Side-chain substitutions in a minibinder against reactive intermediate/imine deaminase

The starting design was a 64-residue minibinder that laid the face of a four-stranded sheet against its target, reactive intermediate/imine deaminase. All structures and outcomes described here came from computational prediction, and none was confirmed by experiment.

Target sequence: MHREAFATTAAPAAIGPYSQAIVASGTMVFLSGSIPLTPEGELVMDSIEAQTEQVCQNIKALLGAMGLGMENIVKTTIFLSSMDHFGTVNEVYGRHMASPPPARSTVAVAGLPKGVDVEIECIAVRP

Starting binder sequence: RMTIKEKVQELIDKGYAELKPQGDPNIYAVKLDSPEMEKPEYYMAPIEKDENGNYKVKQAQPVQ

Predicted structure:
């Protein structure tokens, strides 16, 4: 397994908990998008912070069941119900992601499953 | 032509910005929303305070 952040001044600088690019090799692991749903099937809708925390915990638990951790993530996509949630989601997300952080895209969408405000999709690598 | 950094600085100075700290020193999530804009814009920016307490934008990029 190889996982290395790449950066260049020839492209816009990364400002935040993401890398311009991640170079990786190994067995690819594609995670389905995670929403703020507990393992017991309850939605977490209290706040954007609570939703993001639950999503990150779900991702961590799924990776852990495979013998992996957050450091195995190489790419994420964050789906939001509104870009107004970005600052809160970014702050919580940044506390969970490894260094160097994954490559990332964040977008607002017309709708998310069950009317949630945050969904995160990950790609990881393992030996 | 106005750069992203200059636009963010101008709208902060005019009072059309919401700034949310991001945990790292001097890094902010910035929402710009002025009467002349068709919709809000979202940026990440390192921002410092000068000796007069005014915000000085050091760089800015669209959110990723």
């Amino acid at each position: 397994m190889h996982r290395e952040a790449f950066a260049t001044t020839a492209a816009p600088a990364a400002i935040g908990p993401y890398s311009q690019a991640i170079v990786a090799s190994g067995t690819m692991v594609f995670l389905s998008g995670s929403i703020p749903l507990t393992p017991e099937g309850e939605l977490v809708m209290d706040s954007i912070e609570a939703q993001t925390e639950q999503v990150c915990q779900n991702i961590k638990a799924l990776l852990g069941a495979m013998g992996l951790g957050m450091e195995n993530i190489v790419k994420t996509t964050i789906f939001l119900s509104s870009m107004d949630h970005f600052g809160t989601v970014n702050e919580v997300y940044g506390r969970h992601m490894a260094s160097p952080p994954p490559a990332r895209s964040t977008v607002a969408v017309a709708g998310l499953p069950k009317g949630v405000d945050v969904e995160i999709e990950c790609i990881a690598v393992r030996p | 032509r106005m750069t992203i950094k200059e636009k963010v600085q101008e709208l902060i100075d005019k009072g059309y910005a919401e700034l949310k700290p991001q945990g790292d020193p001097n890094i902010y999530a910035v929402k710009l929303d002025s009467p002349e804009m068709e919709k809000p814009e979202y940026y990440m920016a390192p921002i410092e305070k000068d000796e007069n307490g005014n915000y000085k934008v050091k760089q800015a990029q669209p959110v990723q």

On one side, the binder met a target loop, gathering I27, M44, P46, Q59 and Q61 around the target's I15. On the other, it met a helical stretch. There the binder's A29, M44 and V63 covered the target's F86, Y42 lay against M83 and hydrogen-bonded to D84, and K31 formed a salt bridge with D84. Further along, the binder's K20 rested on G87 and T88, and Q22 hydrogen-bonded to N90 and the backbone of G87. The binder's last residue, Q64, touched the target's Y18 and made backbone hydrogen bonds to R104 and T106.

For the first design, A60F, the predicted affinity declined sharply from that of the start. The binder's A60, on the fourth strand, had only grazed the target's I15, and with phenylalanine the complex could not be modelled reliably. The large ring may have had no room at this position.

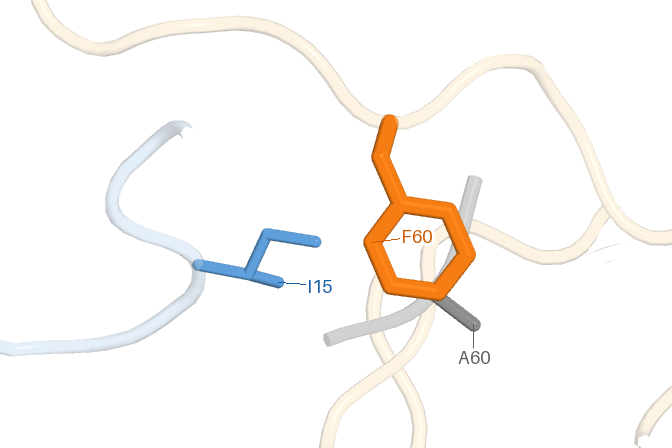
A60F laid onto the earlier pose near the target's I15, with the old side chain gray, the new one orange and target residues blue. In every panel, a dashed line is a polar contact in that particular model; only those that persist from model to model count as bonds in the text.

For Y42Q, on the third strand, binding was expected to fall. The tyrosine had offered both a ring to the target's M83 and a hydrogen bond to D84, whereas the variant had no dependable placement. Glutamine can donate a hydrogen bond, but probably could not replace the broad, rigid ring.

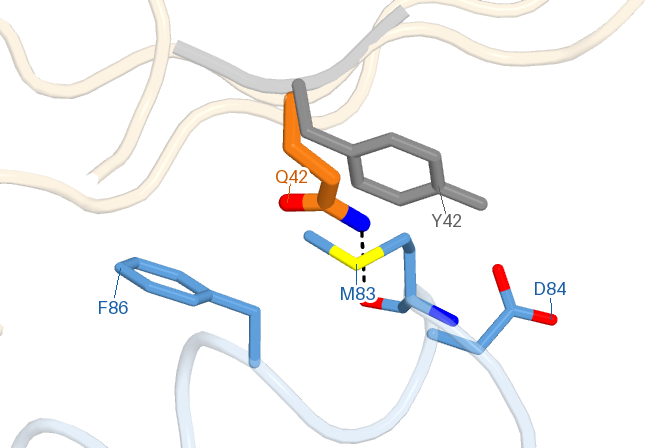
Y42Q beside the target's M83, D84 and F86.

Introduced together, Q61V and Q64V improved the predicted affinity, giving a new best design so far. On the fourth strand, V61 kept the target's I15 but gave up P12, while the terminal V64 retained the Y18 contact and the backbone bonds to R104 and T106. The binder's Q22 stopped packing against G87. Valine suits both strands and hydrophobic neighbours, which may explain the gain, although neither substitution was tested alone.

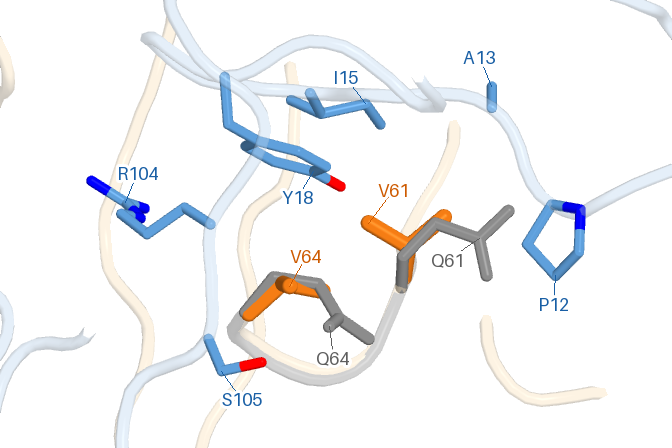
Q61V and Q64V among target residues including P12, I15, Y18 and R104.

Against the target, the P46I form was predicted to perform better than the best design so far, and it took that place. Both residues touched the target's I15 from the third strand, and the binder's I27 lost its contact there, so the gain did not come from new partners. Isoleucine may have fitted I15 more closely, or supported the strand better than proline.

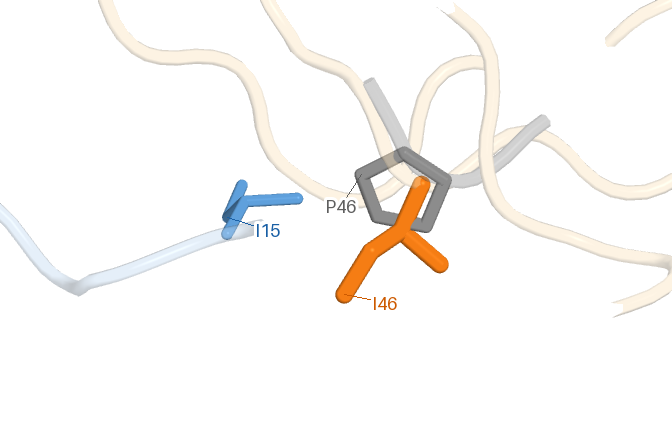
P46I next to the target's I15.

For the design combining Y42W and M44R, the computed affinity dropped steeply. The binder's M44 had spanned the target's I15 and F86, with Y42 alongside at M83 and D84, and no credible arrangement emerged once both were replaced. A charge between hydrophobic side chains is costly, and tryptophan is bulkier than tyrosine, so either could have been responsible.

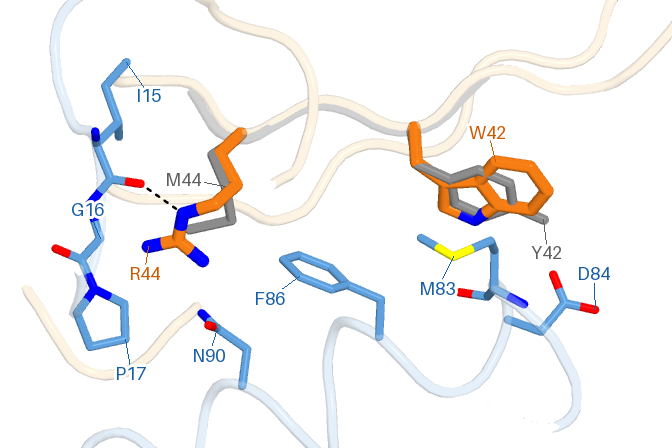
Y42W and M44R facing target residues including I15, M83, D84 and F86.

For P21H with Q59Y, binding was expected to weaken. The binder's P21, on the first strand, had brushed the target's E91, and histidine made no lasting contact. On the fourth strand, Y59 kept I15 and added packing and a hydrogen bond at the target's A13, the bond being to its backbone. The binder's I27 also returned to I15. These added contacts did not explain the decline.

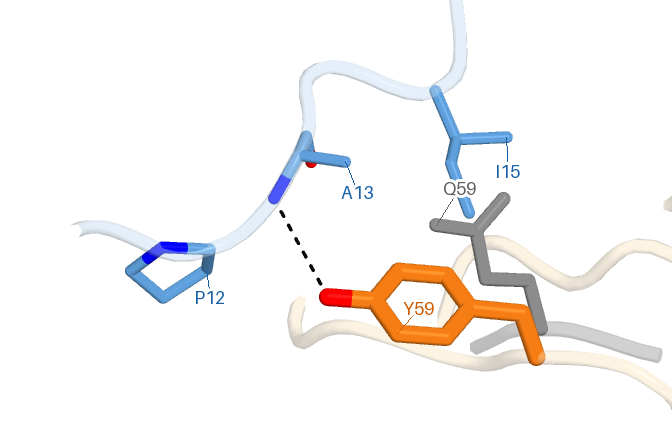
Q59Y beside the target's P12, A13 and I15.

Introduced alone, P21Q left the predicted affinity about the same and was not carried forward. Glutamine, like proline, only skimmed the target's E91, while the binder's I27 regained I15. Position 21 appeared too peripheral for a polar side chain to add much.

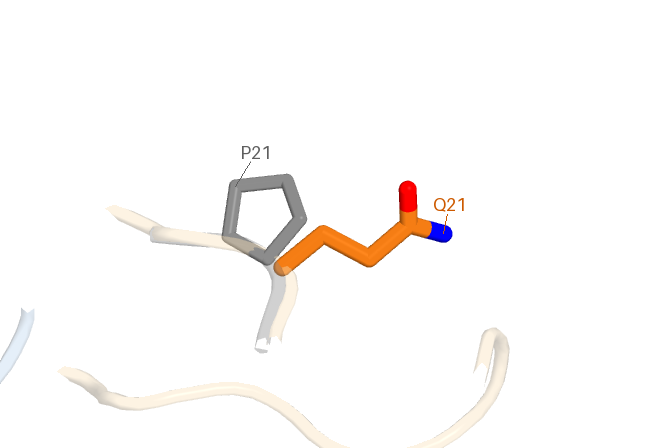
P21Q, with no target residue close enough to be drawn.

The form carrying A29I, Q59W and V63M was predicted to perform far worse than the best design so far. The binder's A29, on the second strand, and V63, near the terminus, had flanked the target's F86, while Q59 touched I15. With all three enlarged, the binder's position became uncertain. Crowding was plausible, but could not be assigned to any one substitution.

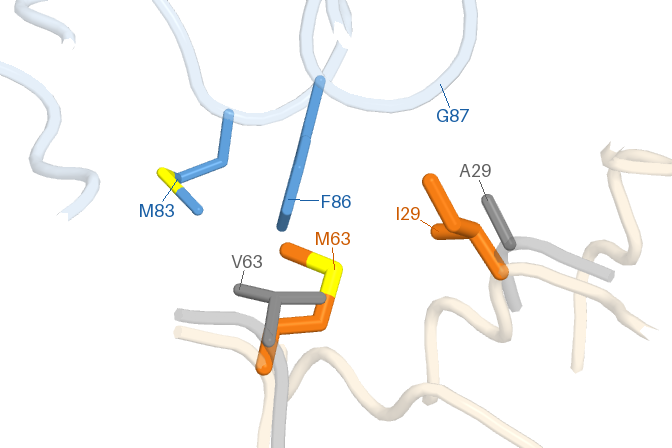
A29I and V63M around the target's M83, F86 and G87.

For the Q22R and Y42L design, the modelled affinity declined greatly, and no trustworthy complex was obtained. The binder's loop residue Q22 had hydrogen-bonded to the target's G87 backbone and N90, a spacing that the longer arginine might not match. Leucine at 42 could not supply tyrosine's bond to D84. Polar attachments at both ends of the helical site were thus altered at once.

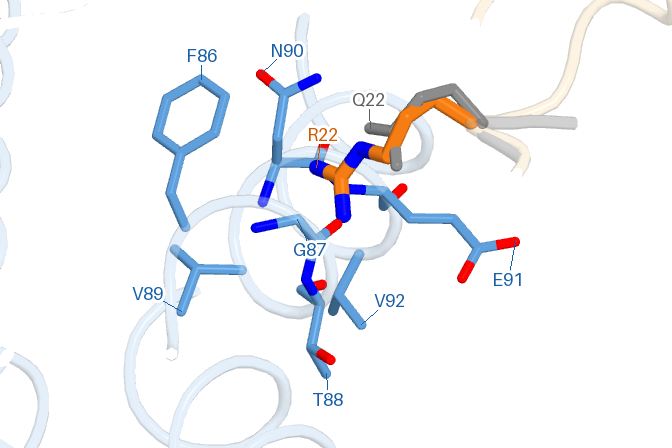
Q22R laid onto the earlier pose, near target residues including G87, N90 and E91.

For Y42W, A60Q and V61P together, binding was expected to fall a long way. The original residues had met the target's M83 and D84 from position 42, and I15 from 61 and marginally from 60; the variant could not be placed with any certainty. Proline lacks a backbone amide hydrogen and may have disturbed the fourth strand, though the two bulkier replacements were also suspect.

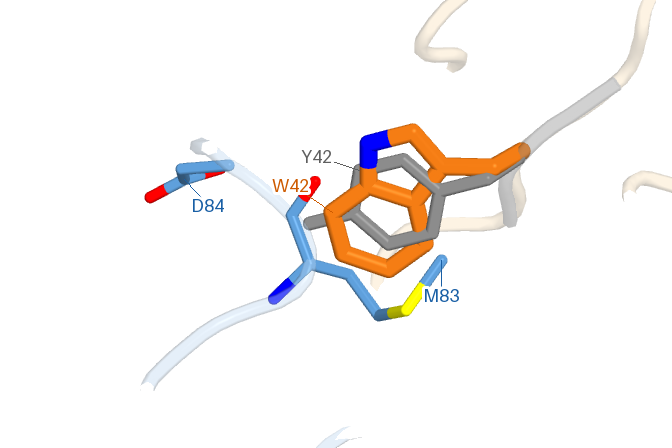
Y42W beside the target's M83 and D84.

Introduced by itself, Y42S compromised the predicted affinity. Serine scarcely reached the target's M83 and made no bond to D84, and a new contact between the binder's Q22 and the target's E91 did not compensate. A hydroxyl seemed of little use without the ring that carried it across the gap.

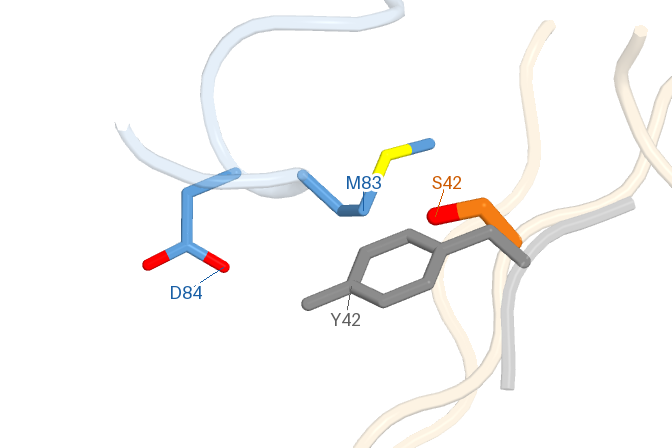
Y42S opposite the target's M83 and D84.

The form with Q22K, K31E and A45P was predicted to fare much worse than the best design so far, and its binding mode was unresolved. Glutamate at 31, on the second strand, replaced the salt-bridge partner of the target's D84 with a like charge. Lysine displaced the amide that had bonded to the target's G87 and N90, and proline entered the third strand where alanine had hardly met I15. Each could have contributed.

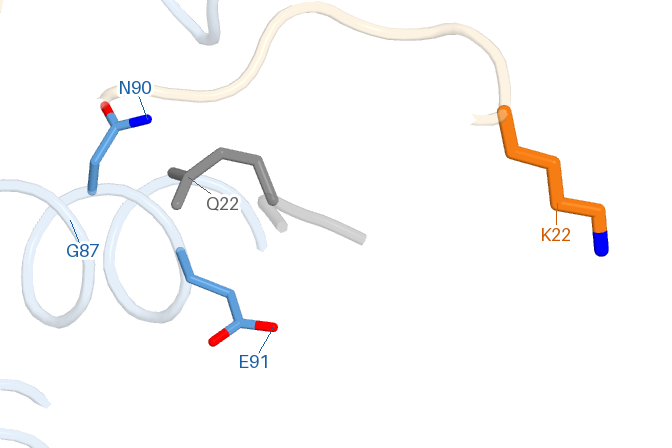
Q22K laid onto the earlier pose, near the target's G87, N90 and E91.

For the K31Q, M44R and V63S design, the computed affinity again declined steeply, with no reliable geometry to inspect. The substitutions removed the charge paired with the target's D84, put arginine between I15 and F86, and exchanged a hydrophobic neighbour of F86 for a small polar one. The two designs containing M44R thus fared alike, although neither isolated it.

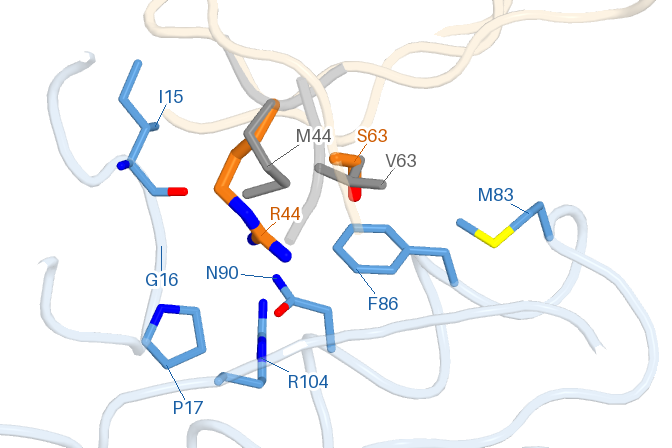
M44R and V63S laid onto the earlier pose, near target residues including I15, M83 and F86.

For E18K, K20Q and A29V, binding was expected to rise, and this became the best design so far. On the first strand, position 18 made no persistent contact before or after, while Q20 stayed against the target's G87 and now hydrogen-bonded to T88. V29 extended the alanine's contact with F86 to G87. Glycine leaves a helix surface open, so modest added bulk may have filled space there, but the gain belonged to the set as a whole.

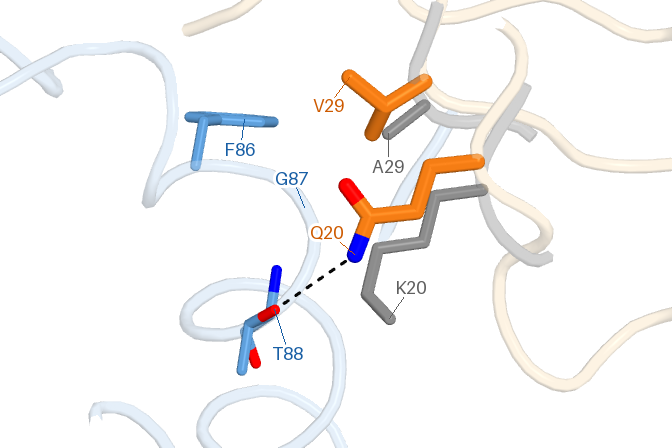
K20Q and A29V against the target's F86, G87 and T88.

Introduced into this new background, Q20S, Q22K and V64I severely compromised the predicted affinity. Serine lost touch with the target's G87 and T88, and lysine still lay against G87 but bonded to neither its backbone nor N90. I64 preserved the contacts with the target's Y18, R104 and T106. The loss therefore more likely arose along the helix than at the binder's terminus.

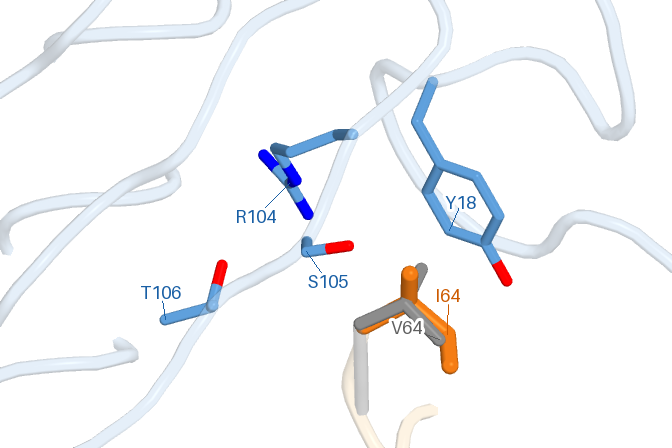
V64I beside the target's Y18, R104, S105 and T106.

The form bearing Q20R, Q22K and I46M was predicted to perform far below the best design so far. R20 kept the bond to the target's T88 and added a salt bridge with E91, M46 stayed on I15, and the binder's Y42 gained packing against D84. K22, however, touched the target's P17 and N90 without glutamine's hydrogen bonds. Their loss, shared with the previous design, may have outweighed the new charge pair.

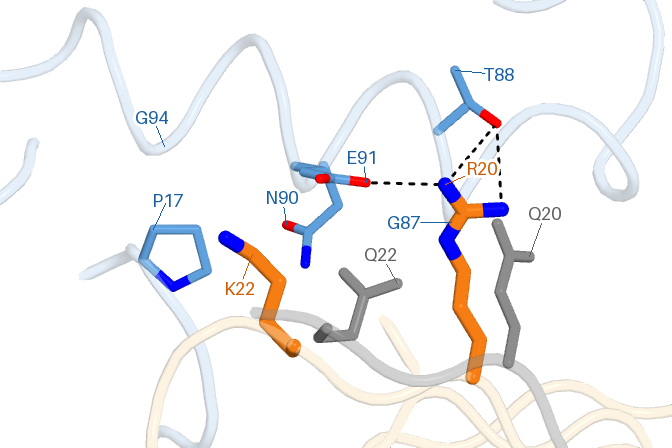
Q20R and Q22K near target residues including P17, T88, N90 and E91.

For the Y42H, Q59N and V61E design, the modelled affinity declined. Histidine kept tyrosine's contacts and added a bond to the target's M83 backbone. N59 and E61 both remained on I15, with E61 also reaching P12, but the binder's I46 lost I15. A carboxylate beside this hydrophobic loop may have been unfavorable, though the contacts did not settle the cause.

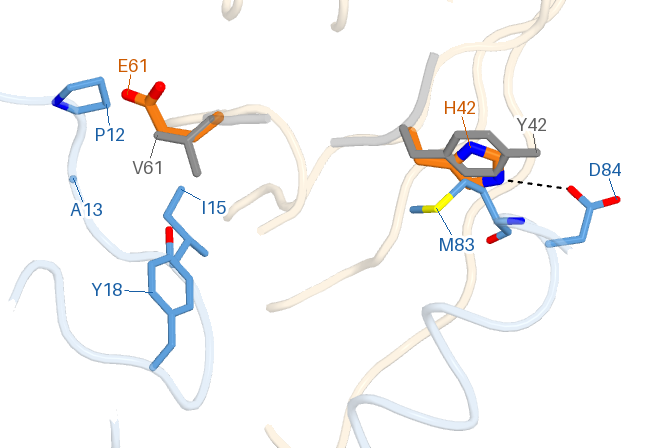
Y42H and V61E with target residues including P12, I15, M83 and D84.

For Q20S, M44L and V64K, binding was expected to fall. Leucine still spanned the target's I15 and F86, K64 retained Y18 and the backbone bonds to R104 and T106, and the binder's V63 gained M83. Serine once more left the target's G87 and T88 unengaged. This was the clearest loss, although lysine near the target's positively charged R104 may also have counted.

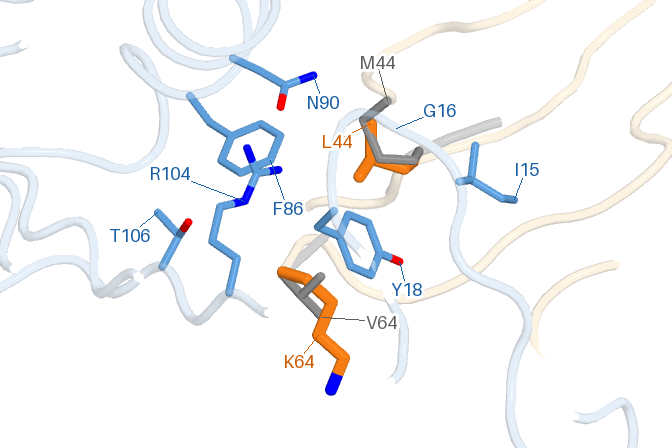
M44L and V64K among target residues including I15, Y18, F86 and R104.

The best design overall was therefore the one that added E18K, K20Q and A29V to the earlier Q61V, Q64V and P46I. It was predicted to bind far better than the start, through a confidently modelled interface in which the binder's I27 again touched I15 and Q22 again packed against G87.

Final binder sequence: RMTIKEKVQELIDKGYAKLQPQGDPNIYVVKLDSPEMEKPEYYMAIIEKDENGNYKVKQAVPVV

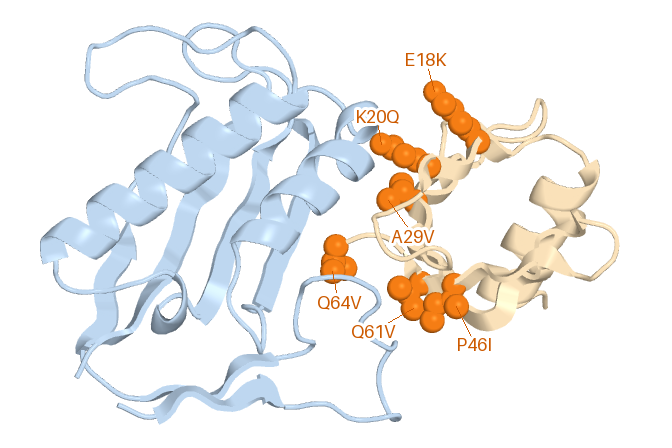
The final complex, with the target pale blue, the binder pale orange and side chains that differ from the start as orange spheres.

Taken together, the predictions favored moderately sized hydrophobic side chains around the target's I15 and F86: isoleucine at binder position 46, valine at 29, 61 and 63, and methionine at 44 spanning the two. Along the helical site they favored tyrosine at 42 for M83 and D84, lysine at 31 for D84, and glutamines at 20 and 22 for T88, G87 and N90. Valine was favored at 64, although the bonds to R104 and T106 came from the backbone and survived every side chain tried.

The predictions disfavored phenylalanine at 60 and the replacement of Y42 by glutamine or serine. Less certainly, because these came only in combinations, they argued against arginine at 44, lysine or arginine at 22, serine at 20, glutamate at 31, new prolines in the strands and several enlargements at once. Extra contacts alone did not ensure better predicted binding; the favored design kept its hydrogen bonds to the helix and covered the hydrophobic patches without excess bulk.